# Point mutations in a minibinder designed against PTS sugar transporter subunit IIA

The target is PTS sugar transporter subunit IIA from Spirochaetota, or possibly one domain of it.

Target sequence: MNPTFTDNNIFINVDVETKSELIRFLSQKMSDLSQVSEEYINELLINREEQLTTGIGEGIAIPHAFSEKFKGFYIIVGTLKKEIDFHSIDKKPVSIFICICAHTSENLKYLKVIAKFAEILHNPVQRKKIIECKTTNELMNILNPLIQI

The site comprises a largely helical surface running from Asn107 to His122, the strand residues His64 and Phe66, and neighbouring helix and loop residues such as Arg48, Gln51, Leu52, Ile56, Ile60 and Ile89.

Starting binder, 64 residues: MSLLEYLAKNGKGFEEIVEKFFLSPEYRSPSDYDEARWEMAQYGYSPEEIEMNVRAYKVLMGPR

Structure prediction before any mutation:
Amino acid sequence: MNPTFTDNNIFINVDVETKSELIRFLSQKMSDLSQVSEEYINELLINREEQLTTGIGEGIAIPHAFSEKFKGFYIIVGTLKKEIDFHSIDKKPVSIFICICAHTSENLKYLKVIAKFAEILHNPVQRKKIIECKTTNELMNILNPLIQI
Amino acid sequence: MSLLEYLAKNGKGFEEIVEKFFLSPEYRSPSDYDEARWEMAQYGYSPEEIEMNVRAYKVLMGPR
Repeated sequence: MNPTFTDNNIFINVDVETKSELIRFLSQKMSDLSQVSEEYINELLINREEQLTTGIGEGIAIPHAFSEKFKGFYIIVGTLKKEIDFHSIDKKPVSIFICICAHTSENLKYLKVIAKFAEILHNPVQRKKIIECKTTNELMNILNPLIQI
Repeated sequence: MSLLEYLAKNGKGFEEIVEKFFLSPEYRSPSDYDEARWEMAQYGYSPEEIEMNVRAYKVLMGPR
């Protein structure tokens, strides 16, 4: 069975300083995965964040967008080199991101995936383990046994 | 209870809650949520659970 997380959708110690810079980075990488226009993805993600932050607390953001232009379900997971202000609901900075872009028919799958991440990330030991990963292989080895998409 | 904690403990049924109470074609006002709240109450959800479900929906799916 093919692993969900590979070098193409795992990014460690991403070097950005602002929420907008993170969204631009995610839009570029999501464009690479989905073949949907980077600028279109950036507009979708920004518009979603402007409605209500996806900074769900405890250093975690879940930027996401749904559109008929996505041909499936695309996920990017990673960590930031430095925490950023994401205007999270608990007012804490973000260090972990889970970005999902998917076809409009995939919203229930999205919710199932987020629930699995919540189970892992609710545990502060697991959050610290993820933040301390130095390579994509380390994070892949944590996530692939626990998250099946 | 924080949103992360709520989702960790209750997330396995949340997609069903969304499908049943938030995606129903019977809703008339996209920002209202009052019908979703009323229906959840009829199914036995406490007021606290109802507001956590509305909060989780808004953050996970975006407000209507």

In the starting model, binder helix 1 lies against target Leu108, Leu111, Lys112, Ala118 and His122, with its N-terminal leucines reaching the loops. The end of helix 3 forms backbone hydrogen bonds with target Arg48, His64 and Tyr110. All structures and binding effects described here are computed, not measured. Each candidate adds one mutation to the running best, initially the starting binder.

## 1. Met61Phe

Judged against the running best, Met61Phe confers no predicted change in binding. Binder Met61, in helix 3, packs against target Asn107, Tyr110 and Leu111. Phenylalanine exchanges Leu111 for Phe66, and binder Leu60 also loses Leu111. The new aromatic contact may offset these losses, and the mutation is not retained.

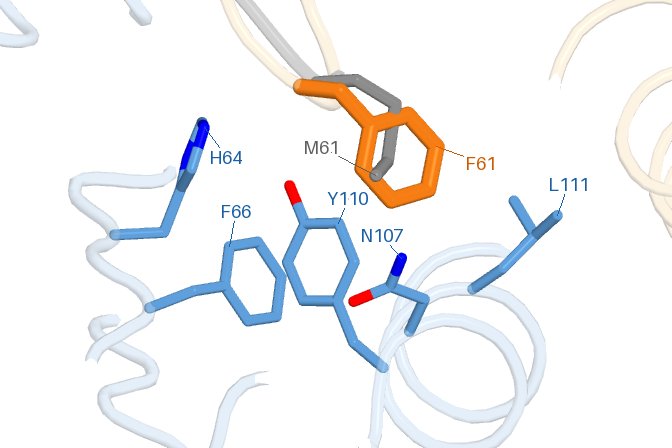
Met61Phe near target Phe66, Asn107, Tyr110 and Leu111, with the old side chain gray, the new one orange and target residues blue. Each close-up shows one of several predicted models, with close polar atoms joined by dashes; a bond that most other predictions lack is treated as absent in the text.

## 2. Ala8Ile

In predicted binding, the Ala8Ile variant is severely impaired. Both side chains pack from helix 1 against target Ala118 and His122, and binder Leu7 even gains packing on Ala118. The contacts alone do not explain the penalty, although a bulky, β-branched residue may fit poorly where the helices approach closely. Ala8 stays.

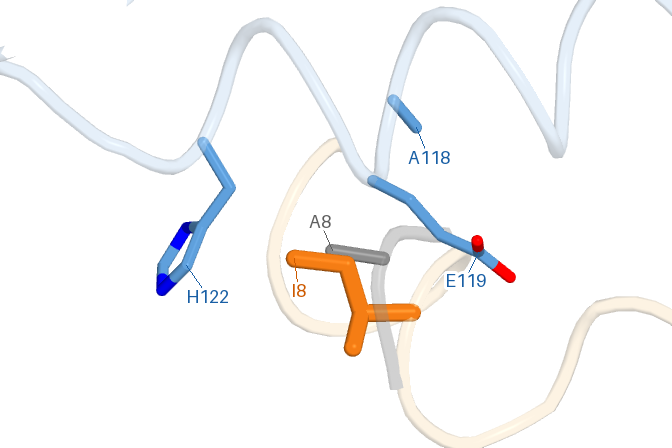
Ala8Ile beside target Ala118, Glu119 and His122.

## 3. Glu15Tyr

Next to the running best, the Glu15Tyr variant is predicted to bind the target worse. Binder Glu15, in helix 1, lies against target Leu108, Leu111 and Lys112. Tyrosine keeps Leu108 and Lys112 but loses Leu111, as does binder Phe14. The large ring may be unable to settle against this leucine, and the candidate is discarded.

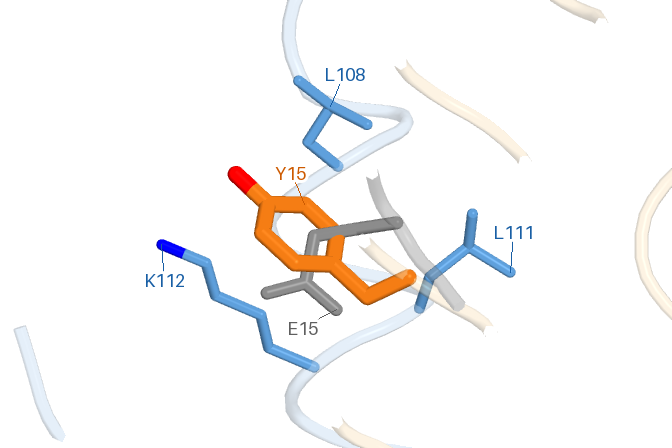
Glu15Tyr with target Leu108, Leu111 and Lys112.

## 4. Glu15Ile

The modelled interaction between the target and the Glu15Ile variant benefits. Isoleucine retains target Leu111 and Lys112 while giving up Leu108. Elsewhere, binder Met61 gains Phe66, Phe14 loses Leu111, and Lys58 loses its backbone hydrogen bond to Arg48. The advantage plausibly comes from replacing a carboxylate with a compact nonpolar group beside a leucine-rich surface. This candidate becomes the running best.

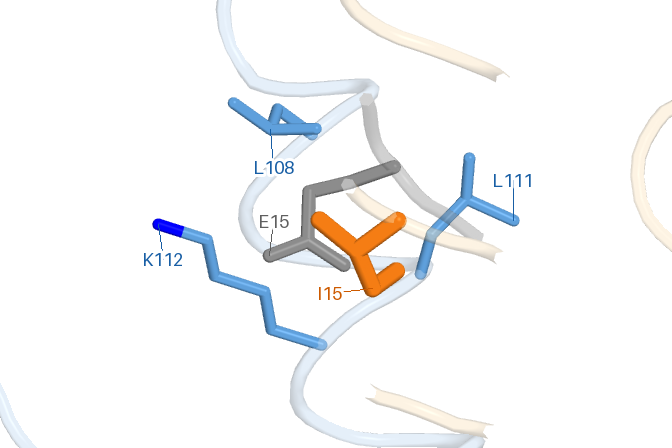
Glu15Ile with target Leu108, Leu111 and Lys112.

## 5. Pro63Glu

Predicted binding with Pro63Glu holds. Binder Pro63, in the C-terminal loop, rests on target Gln51 and Leu52, whereas glutamate only grazes Gln51. Binder Met61 also loses Phe66. These contacts appear to contribute little, and the running best keeps its proline.

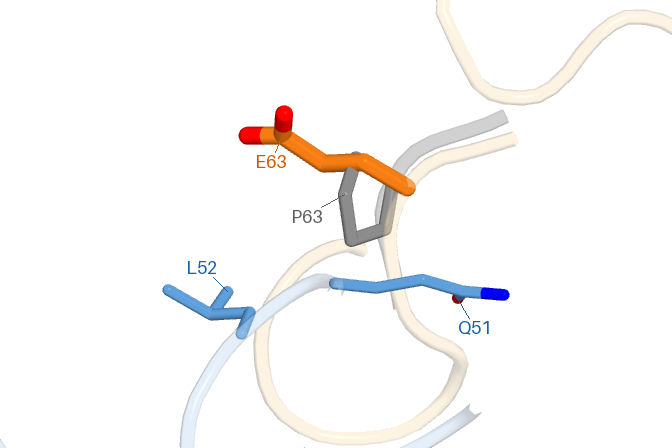
Pro63Glu near target Gln51 and Leu52.

## 6. Glu19Gln

According to the prediction, the Glu19Gln variant binds no differently from the running best. Both residues pack from helix 1 against target Leu108. Their similar shapes suggest that this contact depends little on charge. Glu19 is kept.

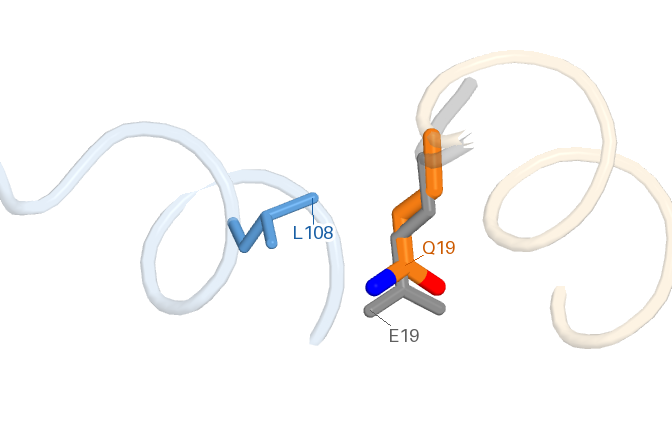
Glu19Gln beside target Leu108.

## 7. Ile15Ala

Judged against the running best, Ile15Ala leaves computed binding essentially unchanged. Alanine still contacts target Leu111 and Lys112. Binder Phe14 regains Leu111, Lys58 recovers its hydrogen bond to Arg48, and Leu60 gains Ile114, while Met61 loses Phe66. A small, helix-favoring nonpolar residue seems sufficient, perhaps because neighbouring contacts compensate. Ile15 remains in place.

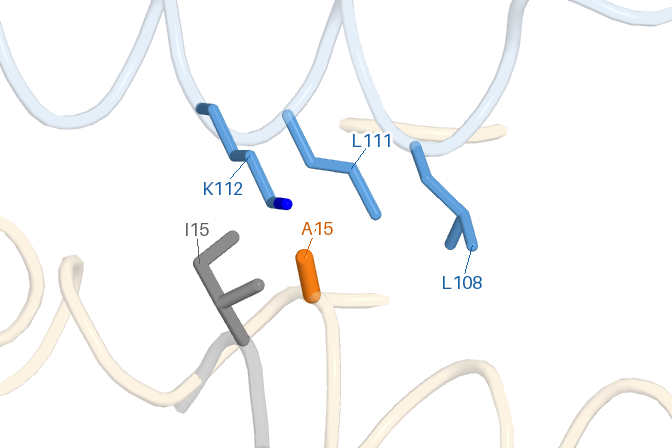
Ile15Ala with target Leu108, Leu111 and Lys112.

## 8. Met61Arg

In terms of predicted binding, the Met61Arg variant is impaired. Arginine keeps the packing on target Phe66, Asn107 and Tyr110 but loses Leu111. Both it and binder Tyr57 form new hydrogen bonds to Asn107. These may not repay the cost of placing a charge among largely nonpolar side chains, and the mutation is dropped.

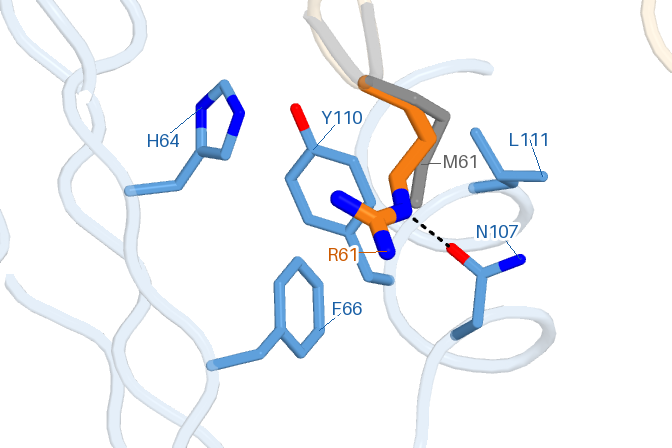
Met61Arg among target His64, Phe66, Asn107, Tyr110 and Leu111.

## 9. Ala8Thr

Next to the running best, the Ala8Thr variant is expected to bind worse. Where alanine packs on target Ala118 and His122, threonine hydrogen-bonds to the Ala118 backbone and packs on Glu119 and His122. Binder Leu4 gains Ile56 and Leu121, and Leu7 gains Ala118, but Leu3 loses Ile89. Like isoleucine, threonine is β-branched and may disturb the seating of helix 1. Alanine is retained.

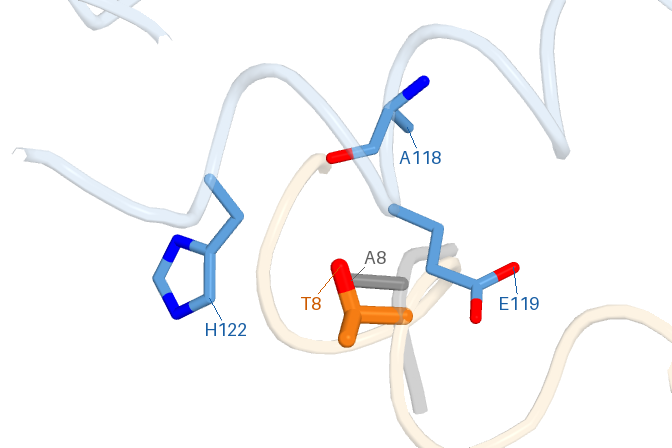
Ala8Thr beside target Ala118, Glu119 and His122.

## 10. Ile17Ala

The predicted interaction between the target and the Ile17Ala variant benefits. Position 17 lies in helix 1, and neither side chain makes a persistent target contact. Binder Leu60, however, gains packing on target Ile114. The effect is presumably indirect, arising from alanine's high helix propensity or altered packing within the binder. This candidate, which also carries Ile15, becomes the running best.

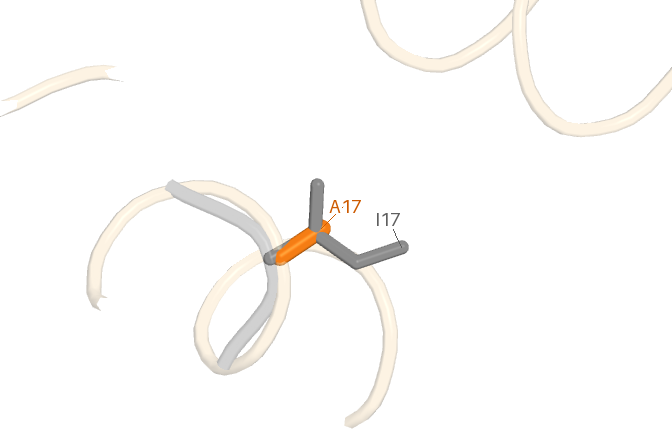
Ile17Ala, with no target residue close enough to be drawn.

## 11. Met61Tyr

Modelled binding with Met61Tyr worsens. Relative to methionine, tyrosine adds target Phe66 and a hydrogen bond to the Asn107 backbone but gives up Leu111. Binder Leu60 loses both Leu111 and Ile114, although Phe14 gains Leu111. The rigid ring may unsettle the adjacent leucine, and the candidate is set aside.

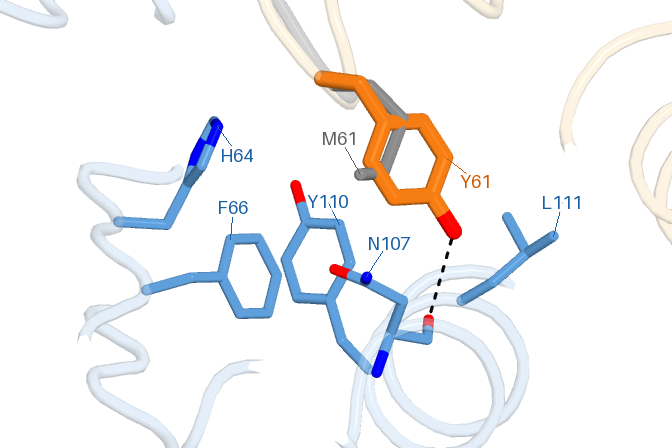
Met61Tyr among target His64, Phe66, Asn107, Tyr110 and Leu111.

## 12. Met61Phe with Ile15 and Ala17

According to the prediction, Met61Phe in this background binds worse than the running best. Phenylalanine keeps methionine's partners, target Asn107, Tyr110 and Leu111, and adds Phe66, but binder Leu60 again loses Leu111. That loss also accompanies the neutral result in candidate 1, so it cannot fully explain the difference. Tolerance of the ring appears to depend on the rest of the binder, and Met61 stays.

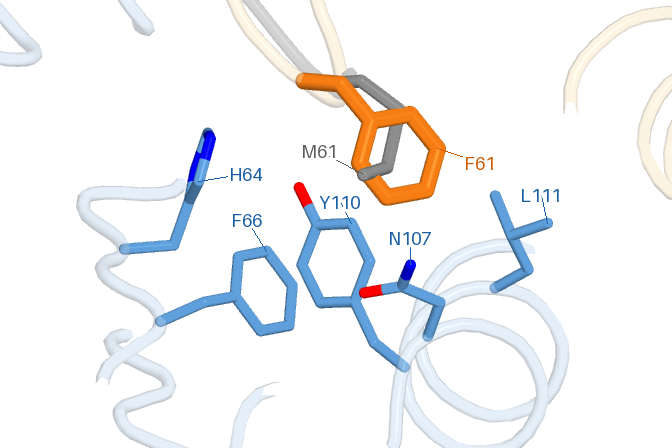
Met61Phe among target His64, Phe66, Asn107, Tyr110 and Leu111.

## 13. Gly11Phe

Judged against the running best, Gly11Phe confers diminished predicted binding. Binder Gly11, in helix 1, only brushes target Ala115, whereas phenylalanine packs against it. Binder Leu7 gains Ala118 and Leu23 gains Leu108, but Ala8 loses Ala118. The ring may act as a wedge between closely spaced helices, and glycine is kept.

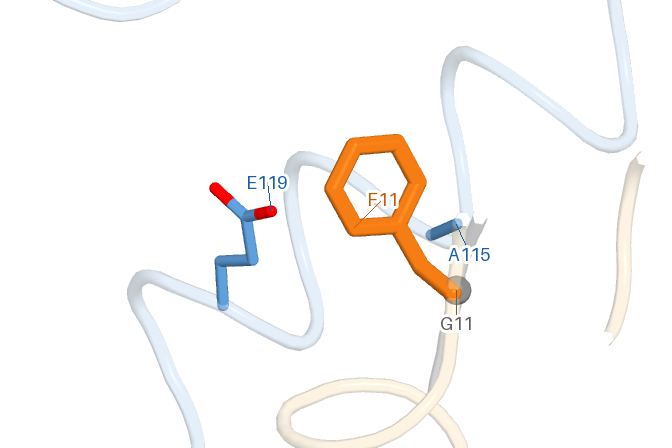
Gly11Phe near target Ala115 and Glu119.

## 14. Val18Glu

The computed binding of the Val18Glu variant is greatly impaired. Position 18, in helix 1, contacts target Leu111 with either side chain. The likely cost is therefore chemical: a carboxylate held against leucine gives up water without gaining a polar partner. Val18 is retained.

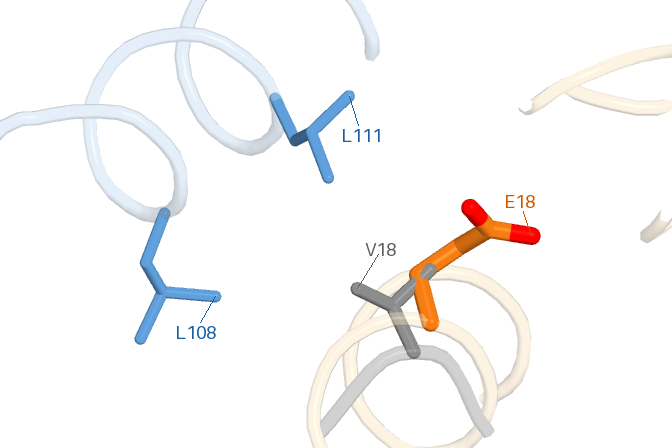
Val18Glu beside target Leu108 and Leu111.

## 15. Ser29Gly

Next to the running best, the Ser29Gly variant is predicted to bind about equally well. Neither residue at this binder loop position has a lasting target contact, and any added flexibility seems inconsequential. The mutation is not carried forward.

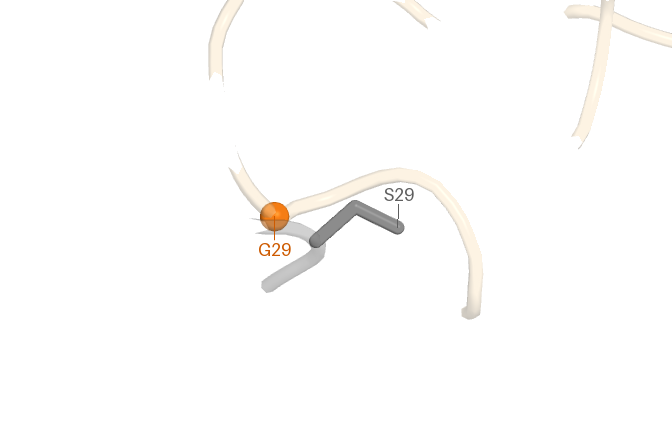
Ser29Gly, with no target residue close enough to be drawn.

## 16. Glu49Gln

The modelled interaction between the target and the Glu49Gln variant is essentially unaffected. This helix 3 position makes no stable target contact in either form, which probably explains why removing its charge matters little. Glu49 stays.

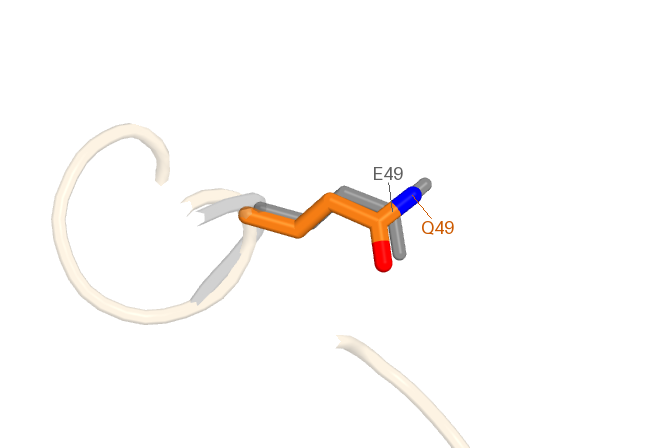
Glu49Gln, with no target residue close enough to be drawn.

## 17. Leu7Arg

Predicted binding with Leu7Arg worsens sharply. Binder Leu7, in helix 1, makes only glancing contact with target Ile114, Ala115 and Ala118. The arginine variant yields no reliable bound structure, so its contacts cannot be assigned. A long, charged side chain may be incompatible with this nonpolar patch or with the binder's own packing. Leucine is kept.

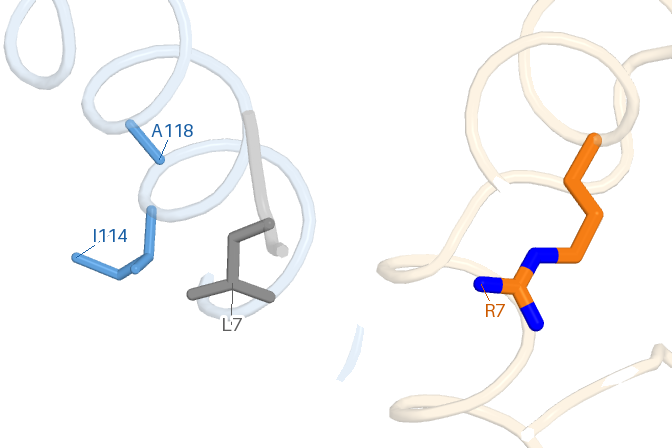
Leu7Arg near target Ile114 and Ala118, with the variant superimposed on the earlier design's pose.

## 18. Ile15Ser

According to the prediction, the Ile15Ser variant binds far worse than the running best. Isoleucine's packing on target Leu111 and Lys112 gives way to marginal contact with these residues and Leu108, although binder Phe14 gains Leu111 and Leu23 gains Leu108. Because alanine is tolerated in candidate 7, small size is an unlikely cause. Serine's hydroxyl and lower helix propensity are more plausible ones, and the mutation is discarded.

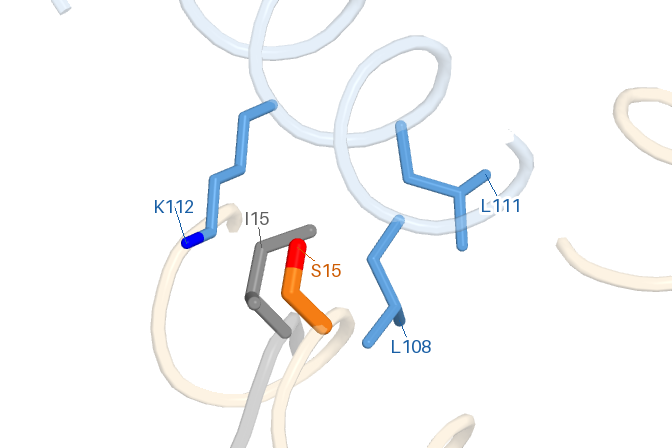
Ile15Ser with target Leu108, Leu111 and Lys112.

## 19. Ile15Pro

Judged against the running best, Ile15Pro confers greatly diminished predicted binding. The packing on target Leu111 and Lys112 disappears, and no persistent contact replaces it. Proline is nonpolar but lacks a backbone NH, so it probably distorts helix 1. Ile15 is retained.

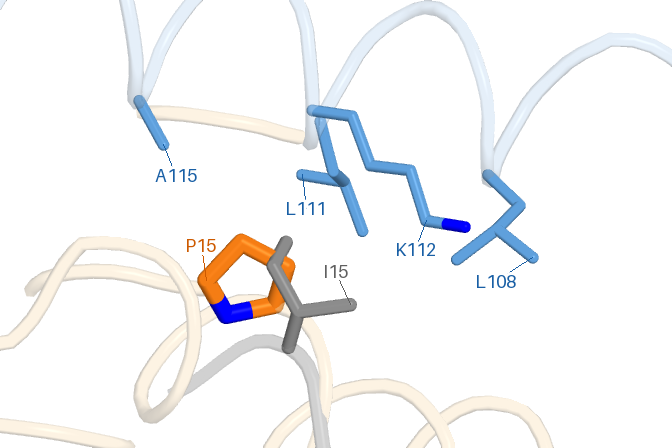
Ile15Pro near target Leu108, Leu111, Lys112 and Ala115.

## Final design and preferences of the target

The best design overall is candidate 10, which carries Glu15Ile and Ile17Ala. It is predicted to bind better than the starting binder, and its interface is modelled with confidence.

Final sequence: MSLLEYLAKNGKGFIEAVEKFFLSPEYRSPSDYDEARWEMAQYGYSPEEIEMNVRAYKVLMGPR

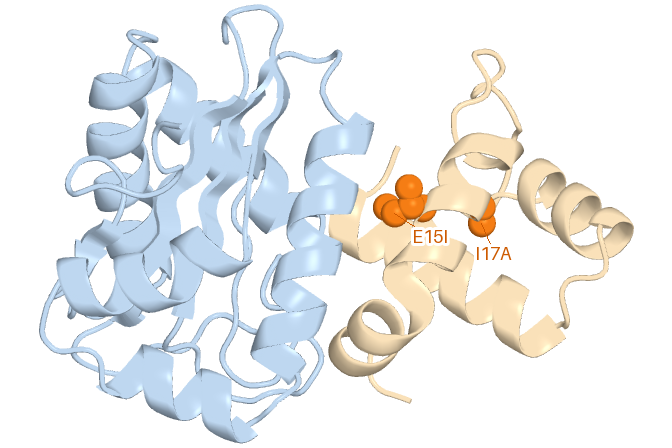
The final complex, with the target pale blue, the binder pale orange and side chains that differ from the start shown as orange spheres.

The predictions favor a binder that covers target Leu111 with nonpolar side chains from both helix 1 and helix 3. Binder position 15 suits isoleucine or alanine, and valine is strongly preferred to glutamate at position 18. At position 61, no replacement tried surpasses the flexible methionine. Beside it, Leu60 packs on target Leu111 and Ile114, and the backbone of Val59 and Leu60 hydrogen-bonds to Arg48, His64 and Tyr110. Binder Leu3 and Leu4 cover the target loops, although their importance is untested.

Opposite target Ala115, Ala118 and His122, the predictions favor the small Gly11 and Ala8, with leucine at position 7. Alanine is preferred to isoleucine at position 17, probably for indirect reasons, while positions 19, 29, 49 and 63 tolerate the substitutions tried. The changes to avoid are bulk at positions 8 and 11, new charges at 7, 18 and 61, aromatic rings at 15 and 61, and serine or proline at 15. Added hydrogen bonds at positions 8 and 61 bring no net predicted gain, suggesting that close nonpolar fit matters more at this site.